Interviewer: The target is UPF0102 protein HMPREF2890_08230 from Porphyromonas.

Target sequence: MRSDNASATDGHAIELMCADLMRQKGYTIIAQNYKSGPLELDLIVMEGTTLCFIEVKARSNLGALRDLESLITPQKQLNILRAAKAFLQDKKGGRHLVYSDIRFDYLLIYVPKDGREPGYKIFRNAIYDMPPGYEDIRL

Starting nanobody sequence: EVQLVESGGGLVQPGRSLTLSCAASGFTLSNDLAGWYRQAPGKQRELVAAILRSFKLYADSVKGRFTISRDNAKNSIYLQMNSLRPEDTALYYCAAADIDSDKTYWGQGTQVTVSS

A model of the two together, with the target as the first chain:
């Protein structure tokens, strides 16, 4: 119906809210919604001296968390790695950043349908080392 | 069928205020992310304000001047725009996102023109 770009830009608001949350938690925001051709990165932050590439997803159903392995496919992992490499080579991106380590994280925003406030969970290093099964979710 | 209908746009003088309204049908705004975007001629569409439950987000250029709110009984969101400036001139769109499907719905837009 209404096709247009508008669709893509709007996972964007969740990412902006996540950036505000991360800033409040003491992370330094390096970049948000980075794009280089078809390559995209949701959120790039510094935690101490670790440069973190964070993939963001929102869901209203906690059952979906048990299937996180289906959300982080080999193709997704490859795409994230390619995007991170592009970012680090980009003059307008991270070419000049100083860091001691790189990490690939997953950030889930849980939005309960019963009207409770959203919760979040960060799965550190989960893009390449996703634990089997379900982690503790406290709202 | 999902519909978002904006209203409240118009021509106003700098320094004045305007309230935009967005009424939704076929979609419950209180359950998902909703917000306002704007597009000025020759520019890309940008987020102005968004609301998710009690969490509110504003573009830096409008912080302190604009306020987003929601009326669940009317299935509507609003944008109170105070201290308007010529650079706020744009077509303002209401948008709502279905979080689980990643689908975003858009209104047709309402024009706001700030000019002496």
């Amino acid at each position: 119906m209404r096709s247009d770009n508008a669709s893509a830009t709007d996972g964007h608001a969740i990412e902006l809210m996540c950036a505000d949350l991360m800033r409040q938690k003491g992370y330094t925001i390096i970049a948000q919604n980075y794009k280089s051709g078809p390559l995209e990165l949701d959120l790039i932050v510094m935690e101490g001296t670790t440069l973190c590439f964070i993939e963001v997803k929102a869901r209203s159903n906690l059952g979906a968390l048990r299937d996180l392995e289906s959300l982080i496919t080999p193709q997704k992992q490859l795409n994230i790695l390619r995007a991170a490499k592009a970012f680090l080579q980009d003059k307008k991106g991270g070419r000049h950043l100083v860091y001691s380590d790189i990490r690939f994280d997953y950030l889930l925003i849980y939005v309960p349908k019963d009207g409770r406030e959203p919760g979040y969970k960060i799965f550190r290093n989960a893009i390449y080392d996703m634990p089997p099964g379900y982690e503790d979710i406290r709202l | 069928e999902v519909q978002l209908v904006e209203s409240g746009g118009g021509l106003v003088q700098p320094g004045r205020s305007l309230t935009l309204s967005c009424a939704a049908s076929g979609f419950t705004l209180s359950n998902d992310l909703a917000g306002w975007y704007r597009q000025a001629p020759g520019k890309q569409r940008e987020l102005v304000a968004a609301i998710l439950r009690s969490f509110k987000l504003y573009a830096d250029s409008v912080k302190g001047r604009f306020t987003i709110s929601r009326d669940n009984a009317k299935n509507s969101i609003y944008l109170q725009m105070n201290s308007l400036r010529p650079e706020d001139t744009a077509l303002y769109y209401c948008a709502a996102a279905d979080i689980d499907s990643d689908k975003t719905y858009w209104g047709q837009g309402t024009q706001v023109t700030v000019s002496s």

Designer: Every structure and binding outcome discussed here is computed, not measured.

Interviewer: Numbering sequentially along each chain, the first mutant changes the binder's Leu33 to Val. In CDR1, the leucine rests against the target's helical residues Ala13, Ile14 and Met17. What happens?

Designer: The mutation is predicted to strengthen binding and is carried forward. Valine still touches Ile14 and Met17, though not Ala13. A shorter hydrophobic side chain may fit more comfortably against the helix.

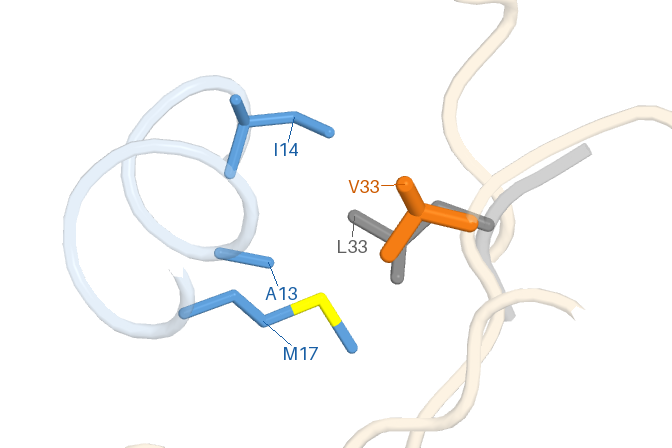
Leu33 to Val, with the old side chain gray, the new one orange, and target Ala13, Ile14 and Met17 blue. Dashes in these pictures mark polar contacts in a single prediction; a bond that most other predictions lack is treated as absent in the text.

Interviewer: What about Arg53 to Gly in CDR2? The arginine hydrogen bonds to the target backbone at Pro112 and Arg116, and lies against Gly115, Glu117 and Pro118.

Designer: The modelled interface deteriorates sharply, so arginine stays. No reliable pose emerges, but glycine presumably gives up the side chain's hold on that loop.

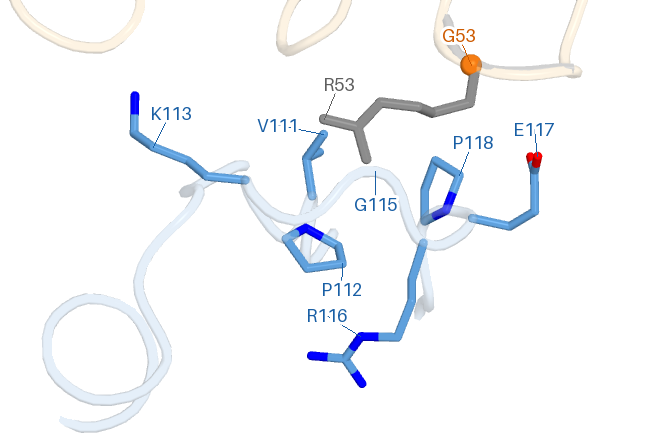
Arg53 to Gly, overlaid on the earlier pose beside target Pro112, Arg116 and Pro118.

Interviewer: Another mutant combines Asn31 to Tyr in CDR1 with Ser54 to Arg in CDR2. Asn31 only grazes target Val111 and Lys113, while Ser54 hydrogen bonds to target Glu117 through both backbone and side chain.

Designer: Together they are predicted to weaken binding, and neither is kept. The pose is uncertain. Arginine may be too long to replace serine's close bond, despite complementing glutamate's charge, but either mutation could be responsible.

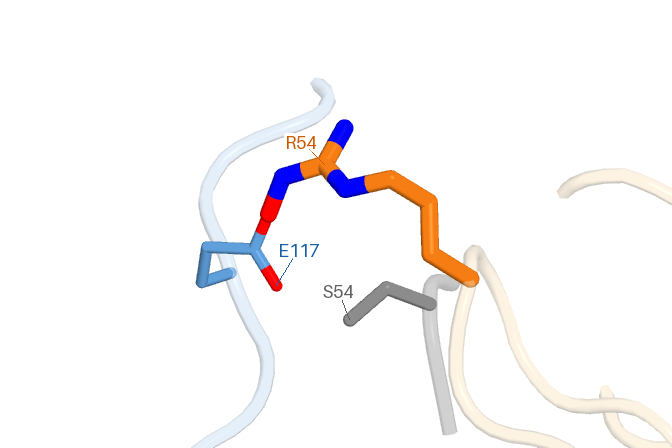
Ser54 to Arg beside target Glu117.

Interviewer: In CDR3, Asp100 sits against target Ser60, hydrogen bonding to its backbone and side chain. How does Asp100 to Trp fare?

Designer: It is predicted to weaken binding greatly and is dropped. The mutant cannot be placed with confidence. A bulky ring probably cannot substitute for a small carboxylate that accepts hydrogen bonds.

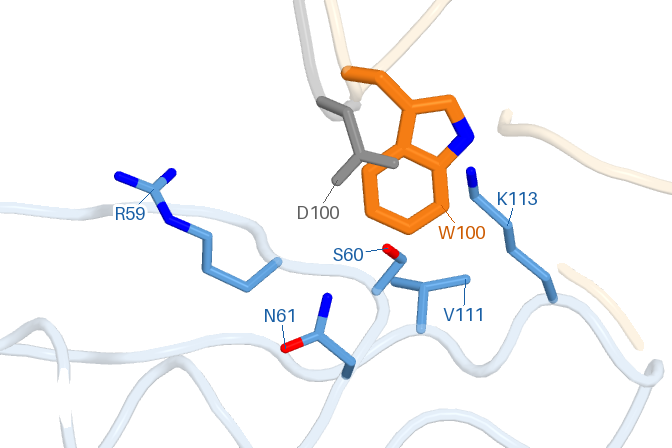
Asp100 to Trp near target Arg59, Ser60 and Asn61.

Interviewer: Suppose the binder's Arg53 to Gly comes with Thr104 to Ile in CDR3. Arg53 holds the target loop from Pro112 to Pro118, and Thr104 touches and hydrogen bonds to target Asp10.

Designer: The modelled interface deteriorates, and the pair is discarded. Both mutations remove hydrogen bonding groups, a plausible cost, though there is no dependable pose to confirm it.

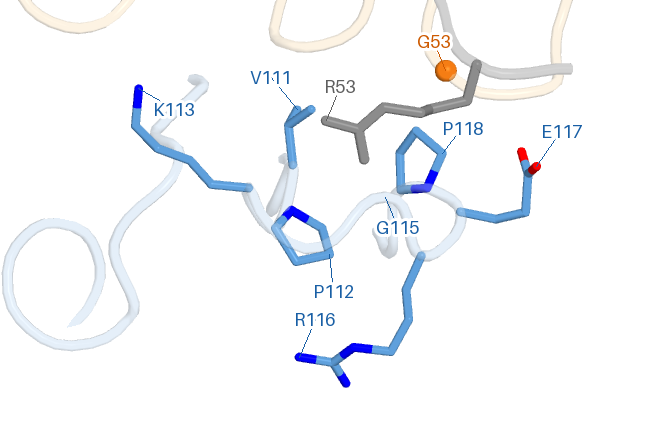
Arg53 to Gly, superimposed on the earlier pose near target Pro112, Gly115 and Arg116.

Interviewer: And Ile99 to Met? This CDR3 isoleucine nestles against target Ala58, Arg59 and Val111.

Designer: That is predicted to weaken binding, so isoleucine remains. Methionine's contacts are unclear. These strand residues may prefer a compact, branched side chain to a flexible one.

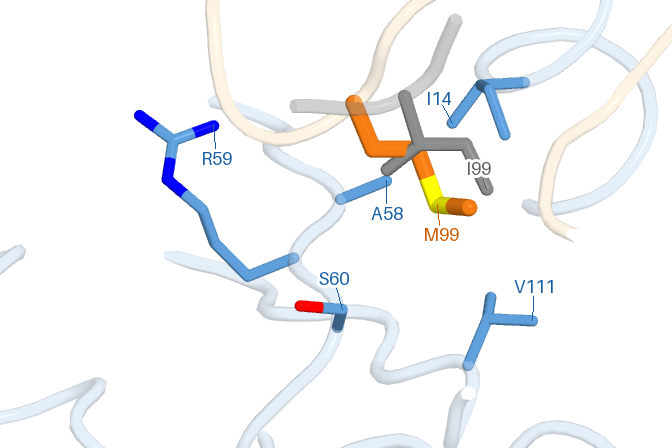
Ile99 to Met among target Ala58, Arg59 and Val111.

Interviewer: Next, the binder takes Asn31 to Asp and Thr104 to Gln. Asn31 skims target Val111 and Lys113, and Thr104 bonds to target Asp10.

Designer: The modelled interface improves, and both join Val33 in the best design so far. Asp31 meets Lys113 in a salt bridge, while Gln104 leaves Asp10 and merely brushes target His12. The charge pairing seems the likelier explanation, but this mutant cannot separate the two.

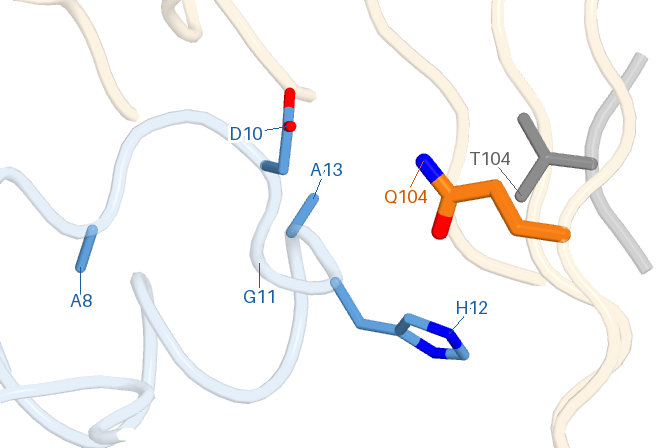
Thr104 to Gln near target Asp10, Gly11 and His12.

Interviewer: Ala97 in CDR3 has no consistent contact with the target. What does Ala97 to Tyr do?

Designer: Predicted binding is essentially unchanged, so alanine stays. Tyrosine reaches target Gly11. Elsewhere, binder Asp32 forms a salt bridge with target Lys113 and binder Leu47 meets target Ala13, but binder Val33 loses target Met17. The gains and loss may offset each other.

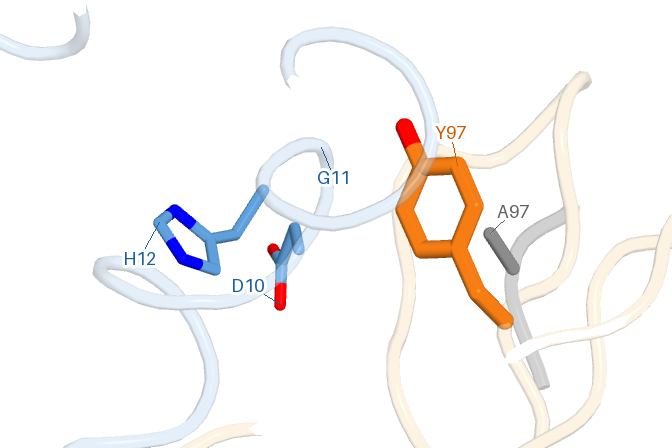
Ala97 to Tyr beside target Asp10, Gly11 and His12.

Interviewer: What of the binder's Ile99 to Phe? Here isoleucine contacts target Ala58, Arg59 and Val111, and its backbone hydrogen bonds to Arg59.

Designer: The modelled interface deteriorates, and the mutation is left behind. Phenylalanine preserves the backbone bond and touches Ala58 and Val111, but no longer packs against Arg59. Taken with methionine, this suggests that shape matters here as well as hydrophobicity.

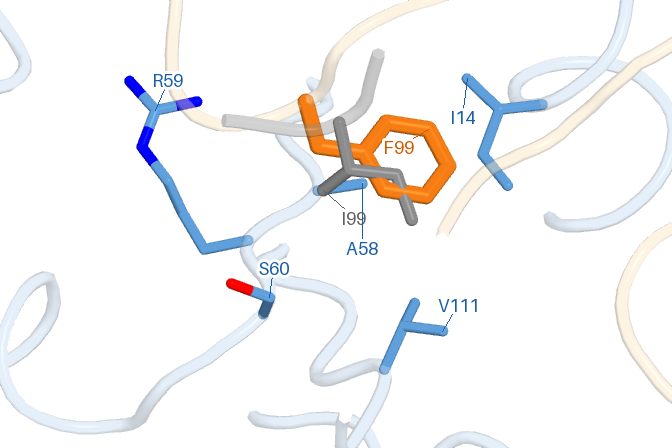
Ile99 to Phe with target Ala58, Arg59 and Val111.

Interviewer: The binder's Arg53 still bonds to the backbone of target Pro112 and Arg116. How about Arg53 to Tyr?

Designer: Binding is predicted to weaken substantially, so Arg53 is retained. No convincing pose is available. A rigid ring with a hydroxyl probably cannot reproduce arginine's reach and its spread of hydrogen bond donors.

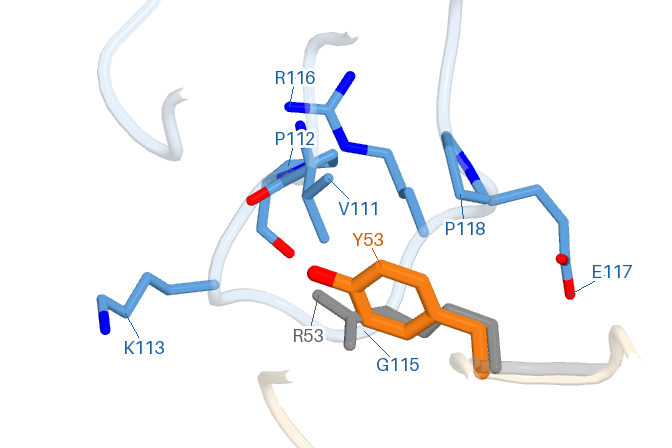
Arg53 to Tyr, overlaid on the earlier pose beside target Pro112, Arg116 and Pro118.

Interviewer: Now Leu57 to Tyr in CDR2 comes with Gln104 to Thr in CDR3. Leu57 leans on target Leu16, Met17 and Asp20, while Gln104 hardly reaches target His12.

Designer: The modelled interface holds about level, and neither is adopted. Tyr57 covers the same residues as leucine, and Thr104 returns to target Asp10, bonding to its backbone. Binder Leu47 gains target Ala13, while binder Val33 loses Met17. Restoring threonine at no evident cost hints that Asp31 supplies the earlier gain, though Tyr57 clouds the comparison.

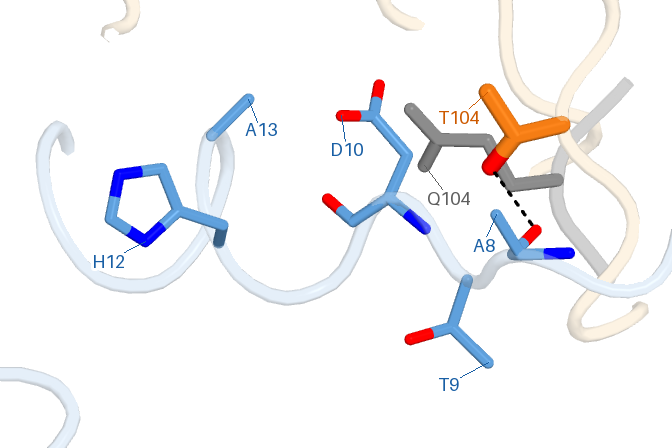
Gln104 to Thr near target Asp10 and His12.

Interviewer: In the best design so far, Phe55 of CDR2 lies against target Glu117 and Pro118. What follows from Phe55 to Trp?

Designer: It is predicted to strengthen binding and is kept. Tryptophan instead contacts target Met17, Leu21 and Ile109, so its larger ring plausibly fills a hydrophobic patch between helix and strand. Nearby, binder Ala50 gains Met17, binder Val33 trades Met17 for target Ala13, and binder Arg53 stops touching Glu117.

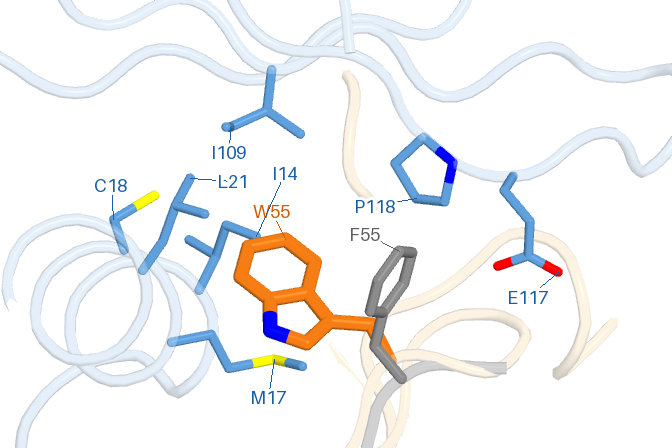
Phe55 to Trp among target Met17, Leu21, Ile109, Glu117 and Pro118.

Interviewer: With Trp55 present, what does the binder's Arg53 to Gly do? Arginine bonds to the backbone of target Pro112 and Arg116 and touches Gly115 and Pro118.

Designer: The modelled interface deteriorates, so arginine stays. Glycine only skirts target Glu117 and Pro118, and Trp55 loses target Ile109. Binder Asp31 gains packing and Asp32 a salt bridge with target Lys113, apparently too little to replace the bonds to the loop.

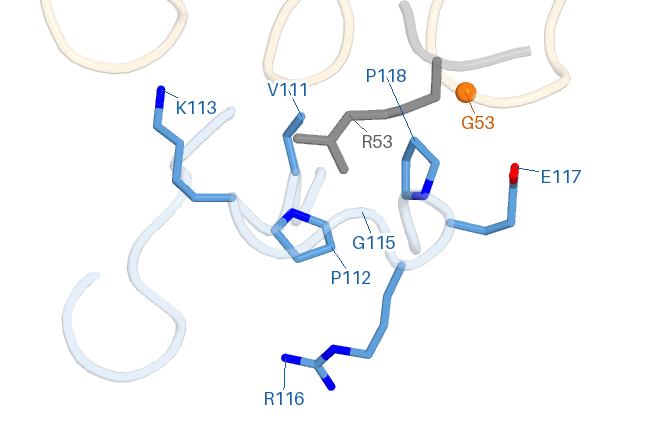
Arg53 to Gly beside target Pro112, Arg116, Glu117 and Pro118.

Interviewer: And the binder's Asp100 to Trp in this background, where aspartate still hydrogen bonds to target Ser60?

Designer: It is predicted to weaken binding and is not retained. Tryptophan spreads over target Arg59, Ser60, Val111 and Lys113 without those bonds. Binder Ile99 also loses its packing on Arg59, and framework Tyr37 its bond to the backbone of target Ala13. Broader contact seems a poor exchange for well placed polar bonds.

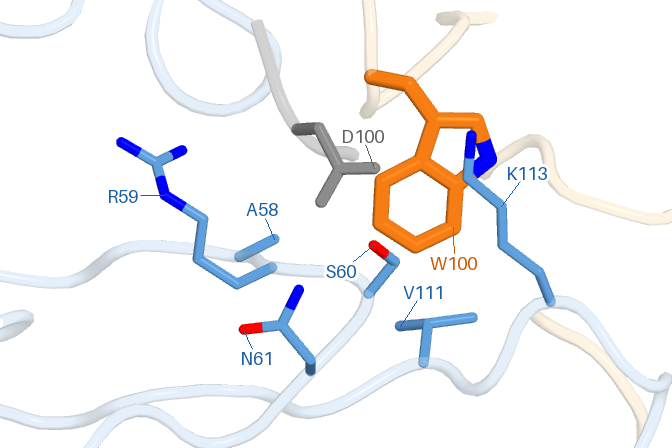
Asp100 to Trp with target Arg59, Ser60, Val111 and Lys113.

Interviewer: Consider the binder's Arg53 to Tyr with Asp102 to Glu. Arg53 bonds to target Pro112 and Arg116, while Asp102 in CDR3 just grazes target His12.

Designer: The modelled interface deteriorates severely, and both are dropped. Tyr53 touches target Val111 and Pro118 and keeps the bond to Pro112, but not to Arg116. Glu102 forms salt bridges with target Lys57 and Arg59, the backbone of framework Arg45 bonds to target Thr9, and binder Val33 loses target Ala13. The contacts alone do not explain so large a decline, but tyrosine's earlier result by itself makes it the likelier cause.

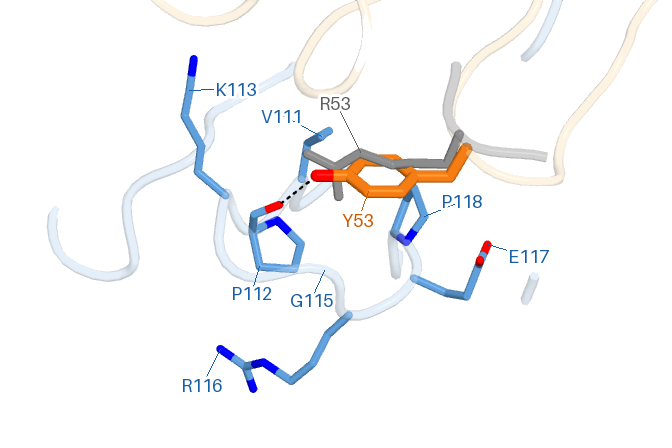
Arg53 to Tyr near target Val111, Pro112, Arg116 and Pro118.

Interviewer: Which design is best overall?

Designer: The one carrying Asn31 to Asp, Leu33 to Val, Phe55 to Trp and Thr104 to Gln. Together they are predicted to strengthen binding greatly over the start, with moderate confidence in the modelled interface.

Its sequence: EVQLVESGGGLVQPGRSLTLSCAASGFTLSDDVAGWYRQAPGKQRELVAAILRSWKLYADSVKGRFTISRDNAKNSIYLQMNSLRPEDTALYYCAAADIDSDKQYWGQGTQVTVSS

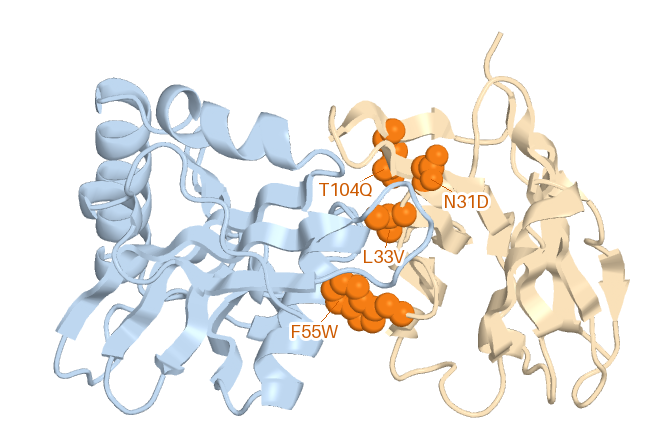
The whole final complex, with the target pale blue, the binder pale orange and side chains that differ from the start as orange spheres.

Interviewer: What does this target want from a binder?

Designer: The predictions favor hydrophobic cover for the target helix from Ala13 to Leu21, with a compact Val33 and a large Trp55 supported by binder Leu47, Ala50 and Leu57. Binder Leu52 covers target Val111 and Pro118, and branched Ile99 fits against target Ala58, Arg59 and Val111.

Around that core, they favor precise polar partners: Arg53 for the target backbone at Pro112 and Arg116, and Asp100 for target Ser60. Ser54 facing target Glu117 and an acidic residue at 31 near target Lys113 also look useful, though that evidence comes from paired mutations. Binder positions 57, 97 and 104 appear more tolerant.

They argue against glycine or tyrosine at binder position 53, methionine or phenylalanine at 99, and tryptophan at 100. In these models, extra contacts do not make up for losing the hydrogen bonds to the target's loops at Ser60, Pro112 and Arg116.